Designing a minibinder against Perkinsus Lsm3

The target was the U4/U6-U5 snRNP complex subunit Lsm3 from Perkinsus.

Target sequence: MSSSIQIDEPFELVKLSLDERIQVKCRGDRYLRGRLVAYDSHLNMVLSEVEEVIEPPVKEGVKPPKPIRRELDTIFVRGDGIILVNPPPAKR

Starting binder: MELKEIYEKKKKKYPDAKFELIEWEDDGSKSLFIFKKNGIVINIDQPKDDKFVDVIISMDKNNDVYYGKEYMELTIEELEEFLDKKLSQ

All structures and outcomes here were predicted by computation, and none was tested experimentally.

1. The first trial changed the binder's aspartate 27 to arginine, asparagine 43 to leucine and tyrosine 67 to valine. On the target, Asp27 had formed a salt bridge with Arg33, Asn43 had hydrogen-bonded to Gln23 and Asn86, and Tyr67 had rested against Pro10. The set was expected to hurt greatly. Val67 still reached target Pro10, but Leu43 lost the hydrogen bonds and Arg27 approached target Arg21, suggesting lost polar pairing and added repulsion.

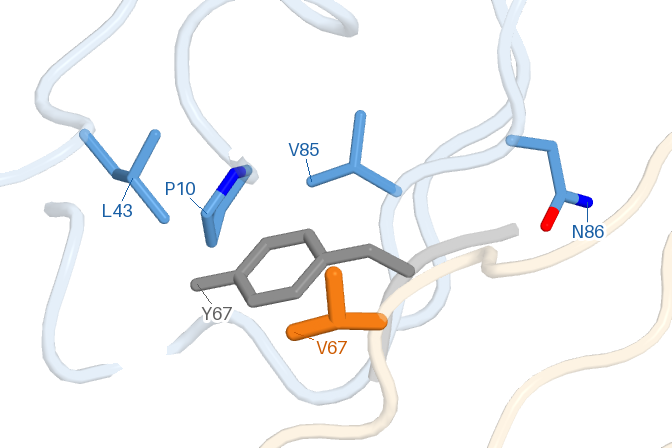
Tyrosine 67 (gray) to valine (orange) is shown with target Pro10, Leu43 and Val85 (blue). These views use one predicted model apiece and draw its polar contacts as dashes; a bond that most other predictions lack is treated as absent in the text.

2. Next came phenylalanine 35 to tyrosine, isoleucine 56 to leucine and glutamate 73 to glutamine. The originals had contacted target Lys25, Asn86 and Pro87, and Arg92, respectively. These changes were expected to hurt. Tyr35 only grazed its partner, Leu56 lost target Pro87 and Gln73 gave up a salt bridge, any of which could have mattered.

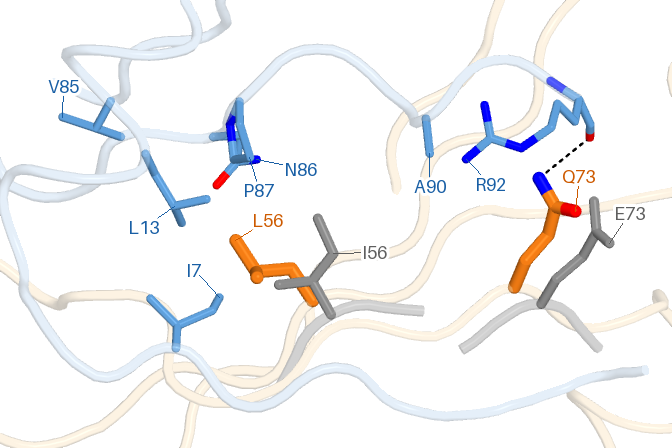
Isoleucine 56 to leucine and glutamate 73 to glutamine appear with target Asn86, Pro87 and Arg92.

3. Glutamate 23 to arginine altered a residue whose backbone bonded to target Arg69, and glutamate 73 to asparagine altered the partner of target Arg92. The pair was expected to hurt. Arg23 kept the bond but brought like charges together, while Asn73 traded a salt bridge for a hydrogen bond. Poorer charge matching was the likely cause.

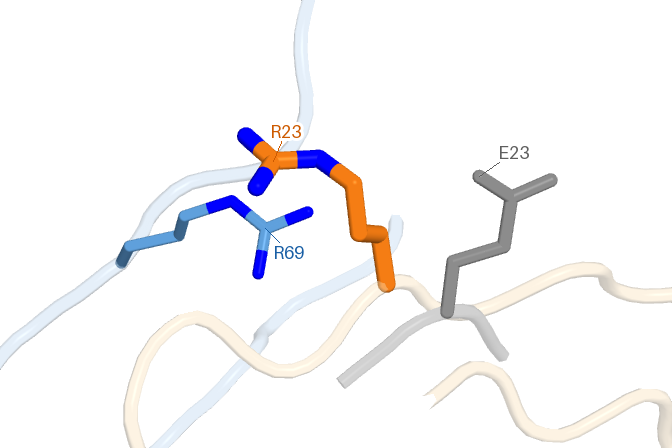
Glutamate 23 to arginine appears beside target Arg69.

4. This trial combined aspartate 26 to serine, tyrosine 71 to glutamine and methionine 72 to phenylalanine. Asp26 had lain against target Glu51 and Tyr71 against target Pro87, while Met72 had no stable partner. The combination was expected to help and became the working design. Ser26 replaced a meeting of two acids with a hydrogen bond, Gln71 bonded to the target's Pro88 backbone, and binder Gly68 paired backbones with target Val85. Less repulsion and added bonding may both have contributed.

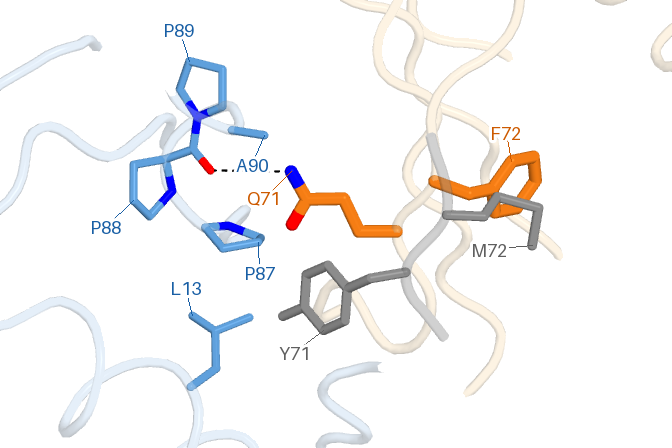
Tyrosine 71 to glutamine and methionine 72 to phenylalanine appear with target Pro87 and Pro88.

5. The changes were leucine 21 to methionine, isoleucine 22 to arginine and serine 26 to histidine. Leu21 had brushed target Glu55, Ile22 had nestled against target Tyr31, Val53 and Glu55, and Ser26 had bonded to target Glu51. Together they were expected to hurt badly. Arg22 gained a salt bridge to target Glu55 but left Val53, and His26 lacked serine's side-chain bond. The new charge pair apparently could not offset the losses.

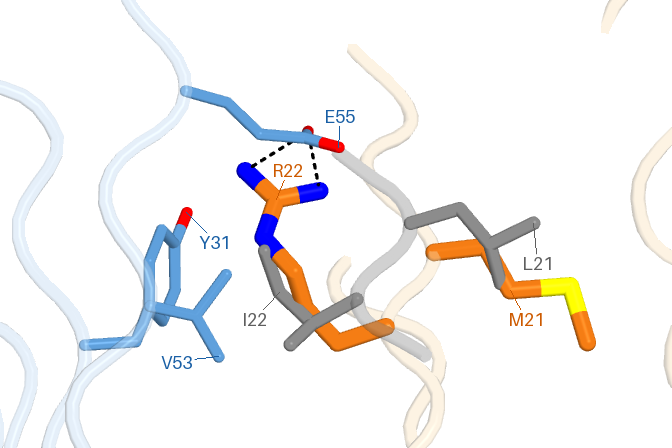
Isoleucine 22 to arginine and leucine 21 to methionine appear with target Tyr31, Val53 and Glu55.

6. Lysine 10 to tyrosine, aspartate 45 to asparagine and phenylalanine 52 to isoleucine followed. Only Asp45 had reached the target, grazing its Gln23 and Arg33. This set was expected to help, and all three changes were carried forward. Asn45 bonded to target Gln23 and leaned on Pro89, while binder Ser58 gained a bond to target Asn86. A neutral amide plausibly fitted better, though its effect was not isolated.

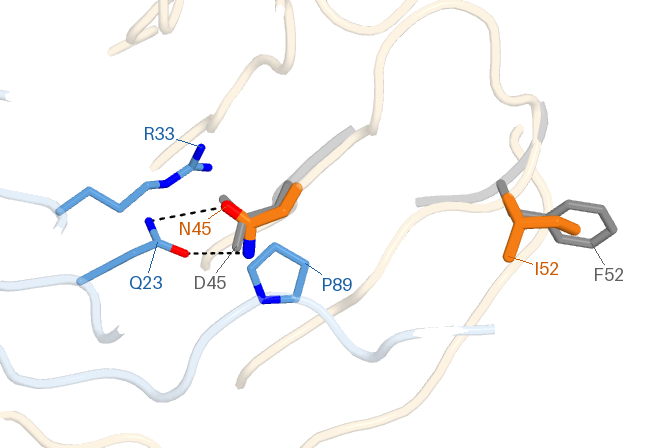
Aspartate 45 to asparagine and phenylalanine 52 to isoleucine appear with target Gln23, Arg33 and Pro89.

7. Asparagine 63 to proline was paired with glutamate 73 to proline. Asn63 had skimmed target Pro10 and Phe11, and Glu73 target Ala90 and Arg92. Little difference was expected, so the working design stayed. Pro63 had no stable contact and Pro73 only brushed target Arg92. Neither original side chain seemed essential.

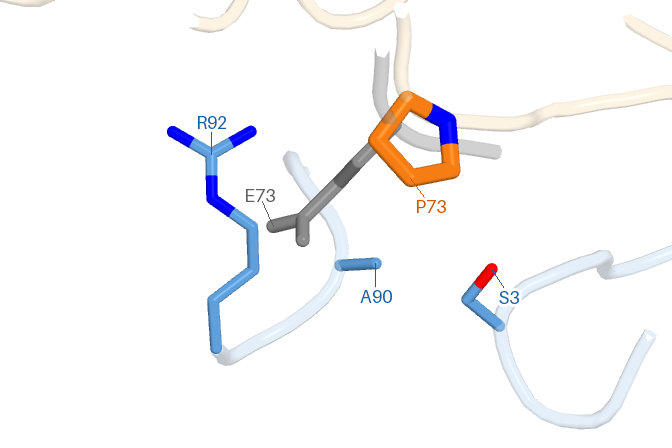
Glutamate 73 to proline appears with target Ala90 and Arg92.

8. This trial changed glutamate 20 to aspartate, serine 31 to alanine and glutamate 73 to proline. Glu20 had engaged target Lys25 and Tyr31, Ser31 had bonded to target Gln23, and Glu73 had grazed target Arg92. The expected effect was neutral, and nothing was kept. The salt bridge to target Lys25 and the serine's bond disappeared, perhaps offset by new links, including binder Asp54 to target Arg92.

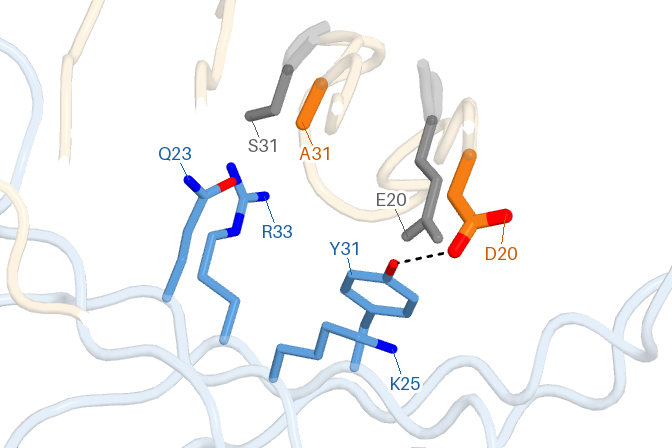
Glutamate 20 to aspartate and serine 31 to alanine appear with target Gln23, Lys25 and Tyr31.

9. Glutamate 20 to aspartate returned with phenylalanine 33 to leucine and asparagine 63 to valine. Phe33 had spanned target Tyr31 and Leu84, and the other two had sat as before. The trio was expected to hurt. Asp20 kept its partners and Val63 had none, while Leu33 lost target Leu84, suggesting that the larger ring bridged this surface better.

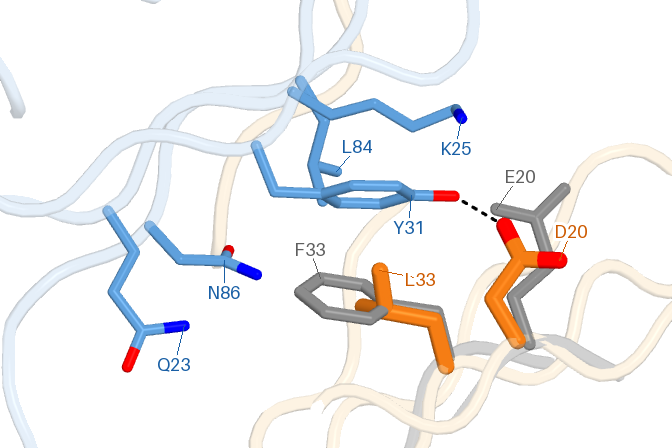
Glutamate 20 to aspartate and phenylalanine 33 to leucine appear with target Lys25, Tyr31 and Leu84.

10. Glutamate 25 to methionine accompanied lysine 69 to arginine. Glu25 had formed a salt bridge with target Arg69, and binder Lys69 had paired backbones with target Ile7. The changes were expected neither to help nor to hurt and were dropped. Met25 kept its packing without the salt bridge, and the new arginine added a bond to target Ile7, possibly compensating.

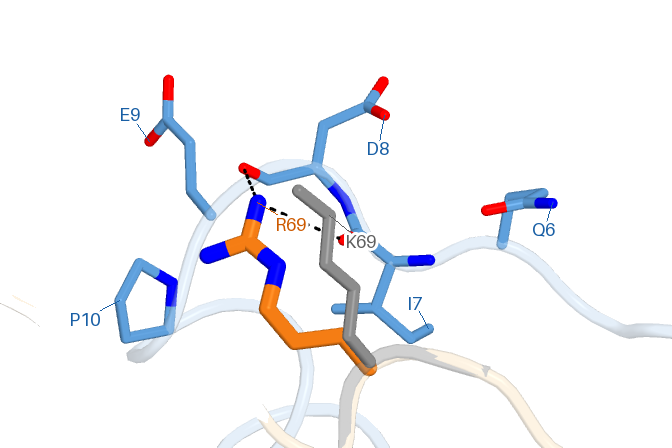
Lysine 69 to arginine appears with target Gln6, Ile7 and Asp8.

11. Next were glutamate 25 to aspartate, tyrosine 67 to aspartate and phenylalanine 72 to methionine. Glu25 had paired with target Arg69, Tyr67 had covered target Ile7 through Pro10, and Phe72 had grazed target Ser3 and Ser4. These were expected to hurt. Asp25 kept the salt bridge but neared the target's acidic Glu51, Asp67 made only faint contacts, and binder Gly68 lost its backbone bonds. Removing the tyrosine may have loosened this strand.

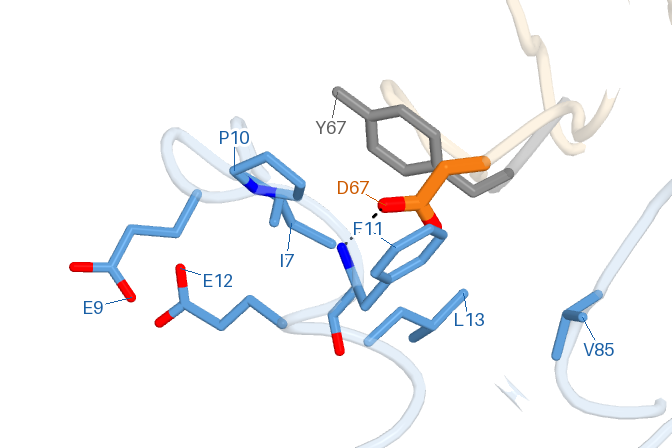
Tyrosine 67 to aspartate appears with target Ile7, Glu9, Pro10 and Val85.

12. The trial joined serine 26 to glutamate, serine 58 to glutamate and tyrosine 67 to arginine. The serines had bonded to target Glu51 and Asn86, respectively, and Tyr67 had covered target Ile7 through Pro10. The combination was expected to hurt. Glu58 kept its bond, and Glu26 gained salt bridges to target Arg21 and Arg33 but sat near Glu51. Arg67 had no lasting contact, so lost packing and acid repulsion probably outweighed the gains.

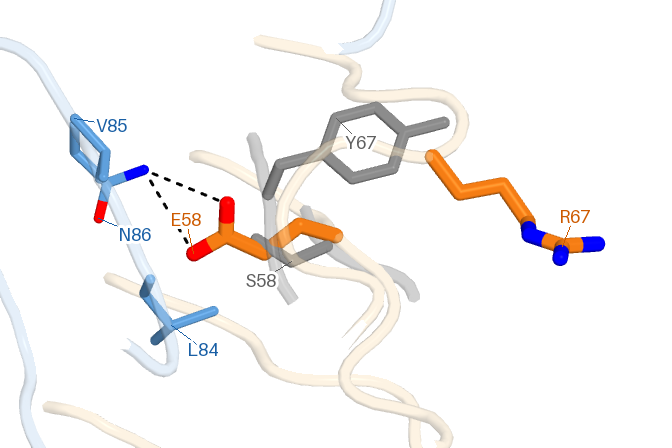
Tyrosine 67 to arginine and serine 58 to glutamate appear with target Leu84, Val85 and Asn86, the old binder overlaid on the new pose.

13. Asparagine 45 to glutamine came with valine 65 to isoleucine and glutamate 73 to aspartate. Asn45 had bonded to target Gln23, Val65 had met target Leu43, and Glu73 had skimmed target Arg92. These conservative changes were expected to hurt. Ile65 added target Ile82 and Asp73 made a salt bridge, but Gln45 lost its hydrogen bond, hinting that amide reach mattered.

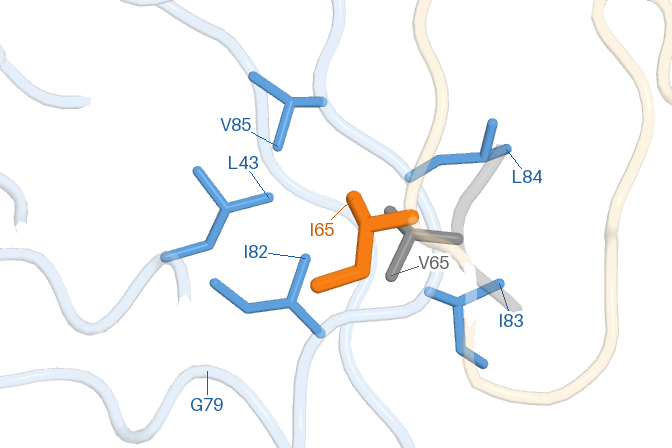
Valine 65 to isoleucine appears with target Leu43, Ile82 and Leu84.

14. Glutamate 20 to aspartate was combined with aspartate 60 to lysine. Glu20 had held target Lys25 and Tyr31, while Asp60 had no stable partner. The pair was expected to help and entered the working design. Asp20 kept the same interactions, Lys60 found no partner, and binder Val65 gained target Ile82. These contacts did not clearly explain the benefit.

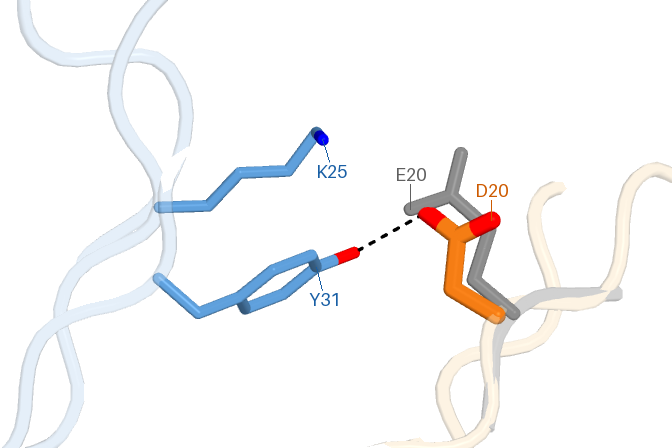
Glutamate 20 to aspartate appears with target Lys25 and Tyr31.

15. Asparagine 63 to proline and glutamate 73 to proline were retried, now with Asn63 free of stable contacts and Glu73 salt-bridged to target Arg92. No appreciable effect was expected, and neither was kept. Pro63 stayed free and Pro73 met target Met1, suggesting that this salt bridge was dispensable.

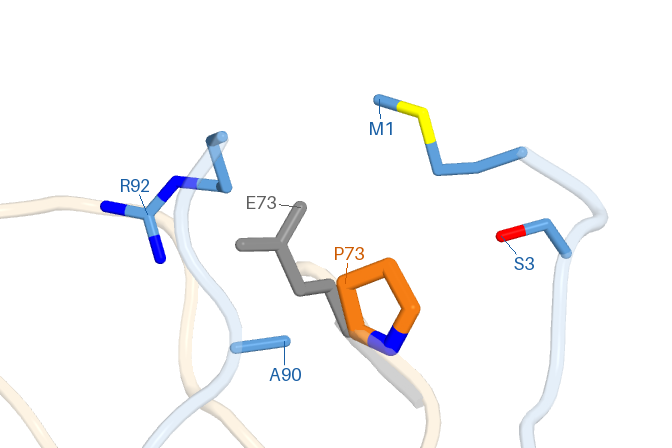
Glutamate 73 to proline appears with target Met1 and Arg92.

16. The changes were aspartate 64 to phenylalanine, tyrosine 67 to valine and glycine 68 to asparagine. Asp64 had lacked a partner, Tyr67 had rested on target Pro10, and Gly68 had bonded to target Val85 and Asn86. They were expected to hurt. Phe64 made only glancing contacts, Val67 shifted to target Asp8, and Asn68 lost the backbone pairing with target Val85, perhaps because a side chain crowded the strands.

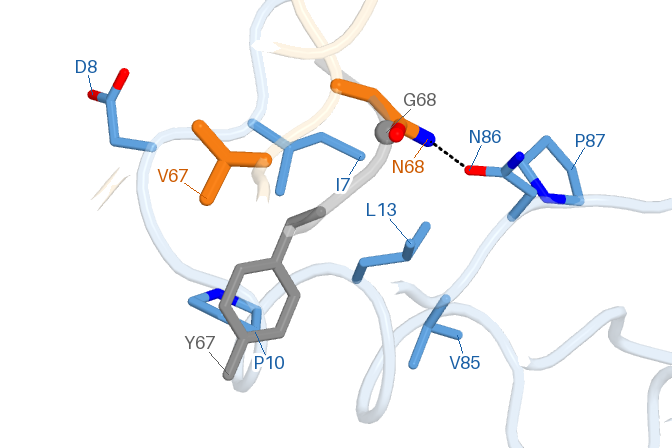
Tyrosine 67 to valine and glycine 68 to asparagine appear with target Asp8, Pro10, Val85 and Asn86.

17. Serine 26 to asparagine, asparagine 43 to aspartate and glutamate 70 to leucine replaced residues hydrogen-bonded to target Glu51, Gln23 and Asn86, and Gln6, respectively. The set was expected to hurt severely. Asn26 and Asp43 kept those partners, but Leu70 lost contact, and the bonds from position 26 to target Arg33 and from Gly68 to target Val85 vanished. A loosened strand or the new charge at 43 may have been responsible.

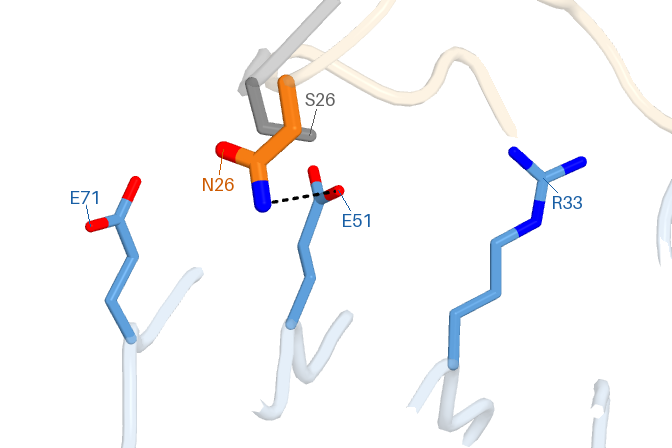
Serine 26 to asparagine appears with target Arg33 and Glu51.

18. Glutamate 25 to lysine, phenylalanine 35 to isoleucine and glutamate 70 to valine altered the partners of target Arg69, Lys25 and Gln6, respectively. This was expected to hurt greatly. Ile35 kept its contact, but Val70 lost its own and the new lysine faced target Arg69. Repulsion and lost bonding were plausible causes.

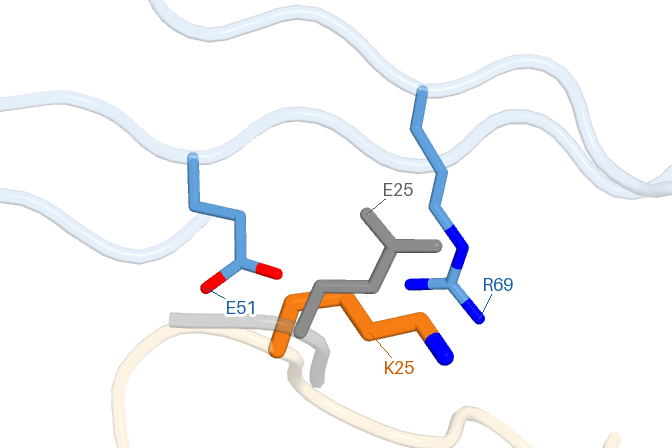
Glutamate 25 to lysine appears with target Glu51 and Arg69.

The best design came from trial 14, included the changes from trials 4 and 6, and was predicted to be far better than the start.

Final binder: MELKEIYEKYKKKYPDAKFDLIEWESDGSKSLFIFKKNGIVININQPKDDKIVDVIISMKKNNDVYYGKEQFELTIEELEEFLDKKLSQ

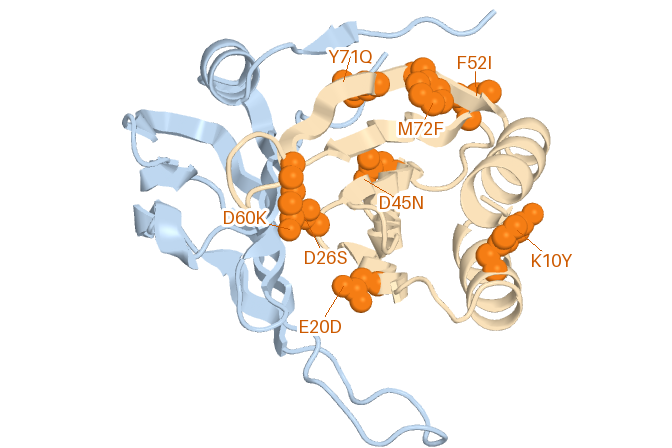
The final complex shows the target in pale blue and the binder in pale orange, with changed side chains as orange spheres.

The predictions favored hydrophobic binder residues Ile22, Trp24 and Phe33 over target Tyr31, Val53 and Leu84, with Tyr67 against target Pro10. They also favored backbone pairing from binder Tyr66, Gly68 and Lys69 to target Ile83, Val85 and Ile7. Neutral polar residues suited the hydrogen-bonding sites: Ser26 for target Glu51, Asn43 and Asn45 for target Gln23, and Gln71 for target Pro88. Acids suited binder positions 20, 25, 27 and 70, facing target Lys25, Arg69, Arg33 and Gln6, although methionine was tolerated at 25.

Because changes always came in groups, these individual preferences remained inferences. The predictions disfavored designs that placed positive charge beside the target's arginines, removed the rings at binder positions 33 or 67, added a side chain at 68, or replaced polar groups at 43 or 70 with hydrophobic ones.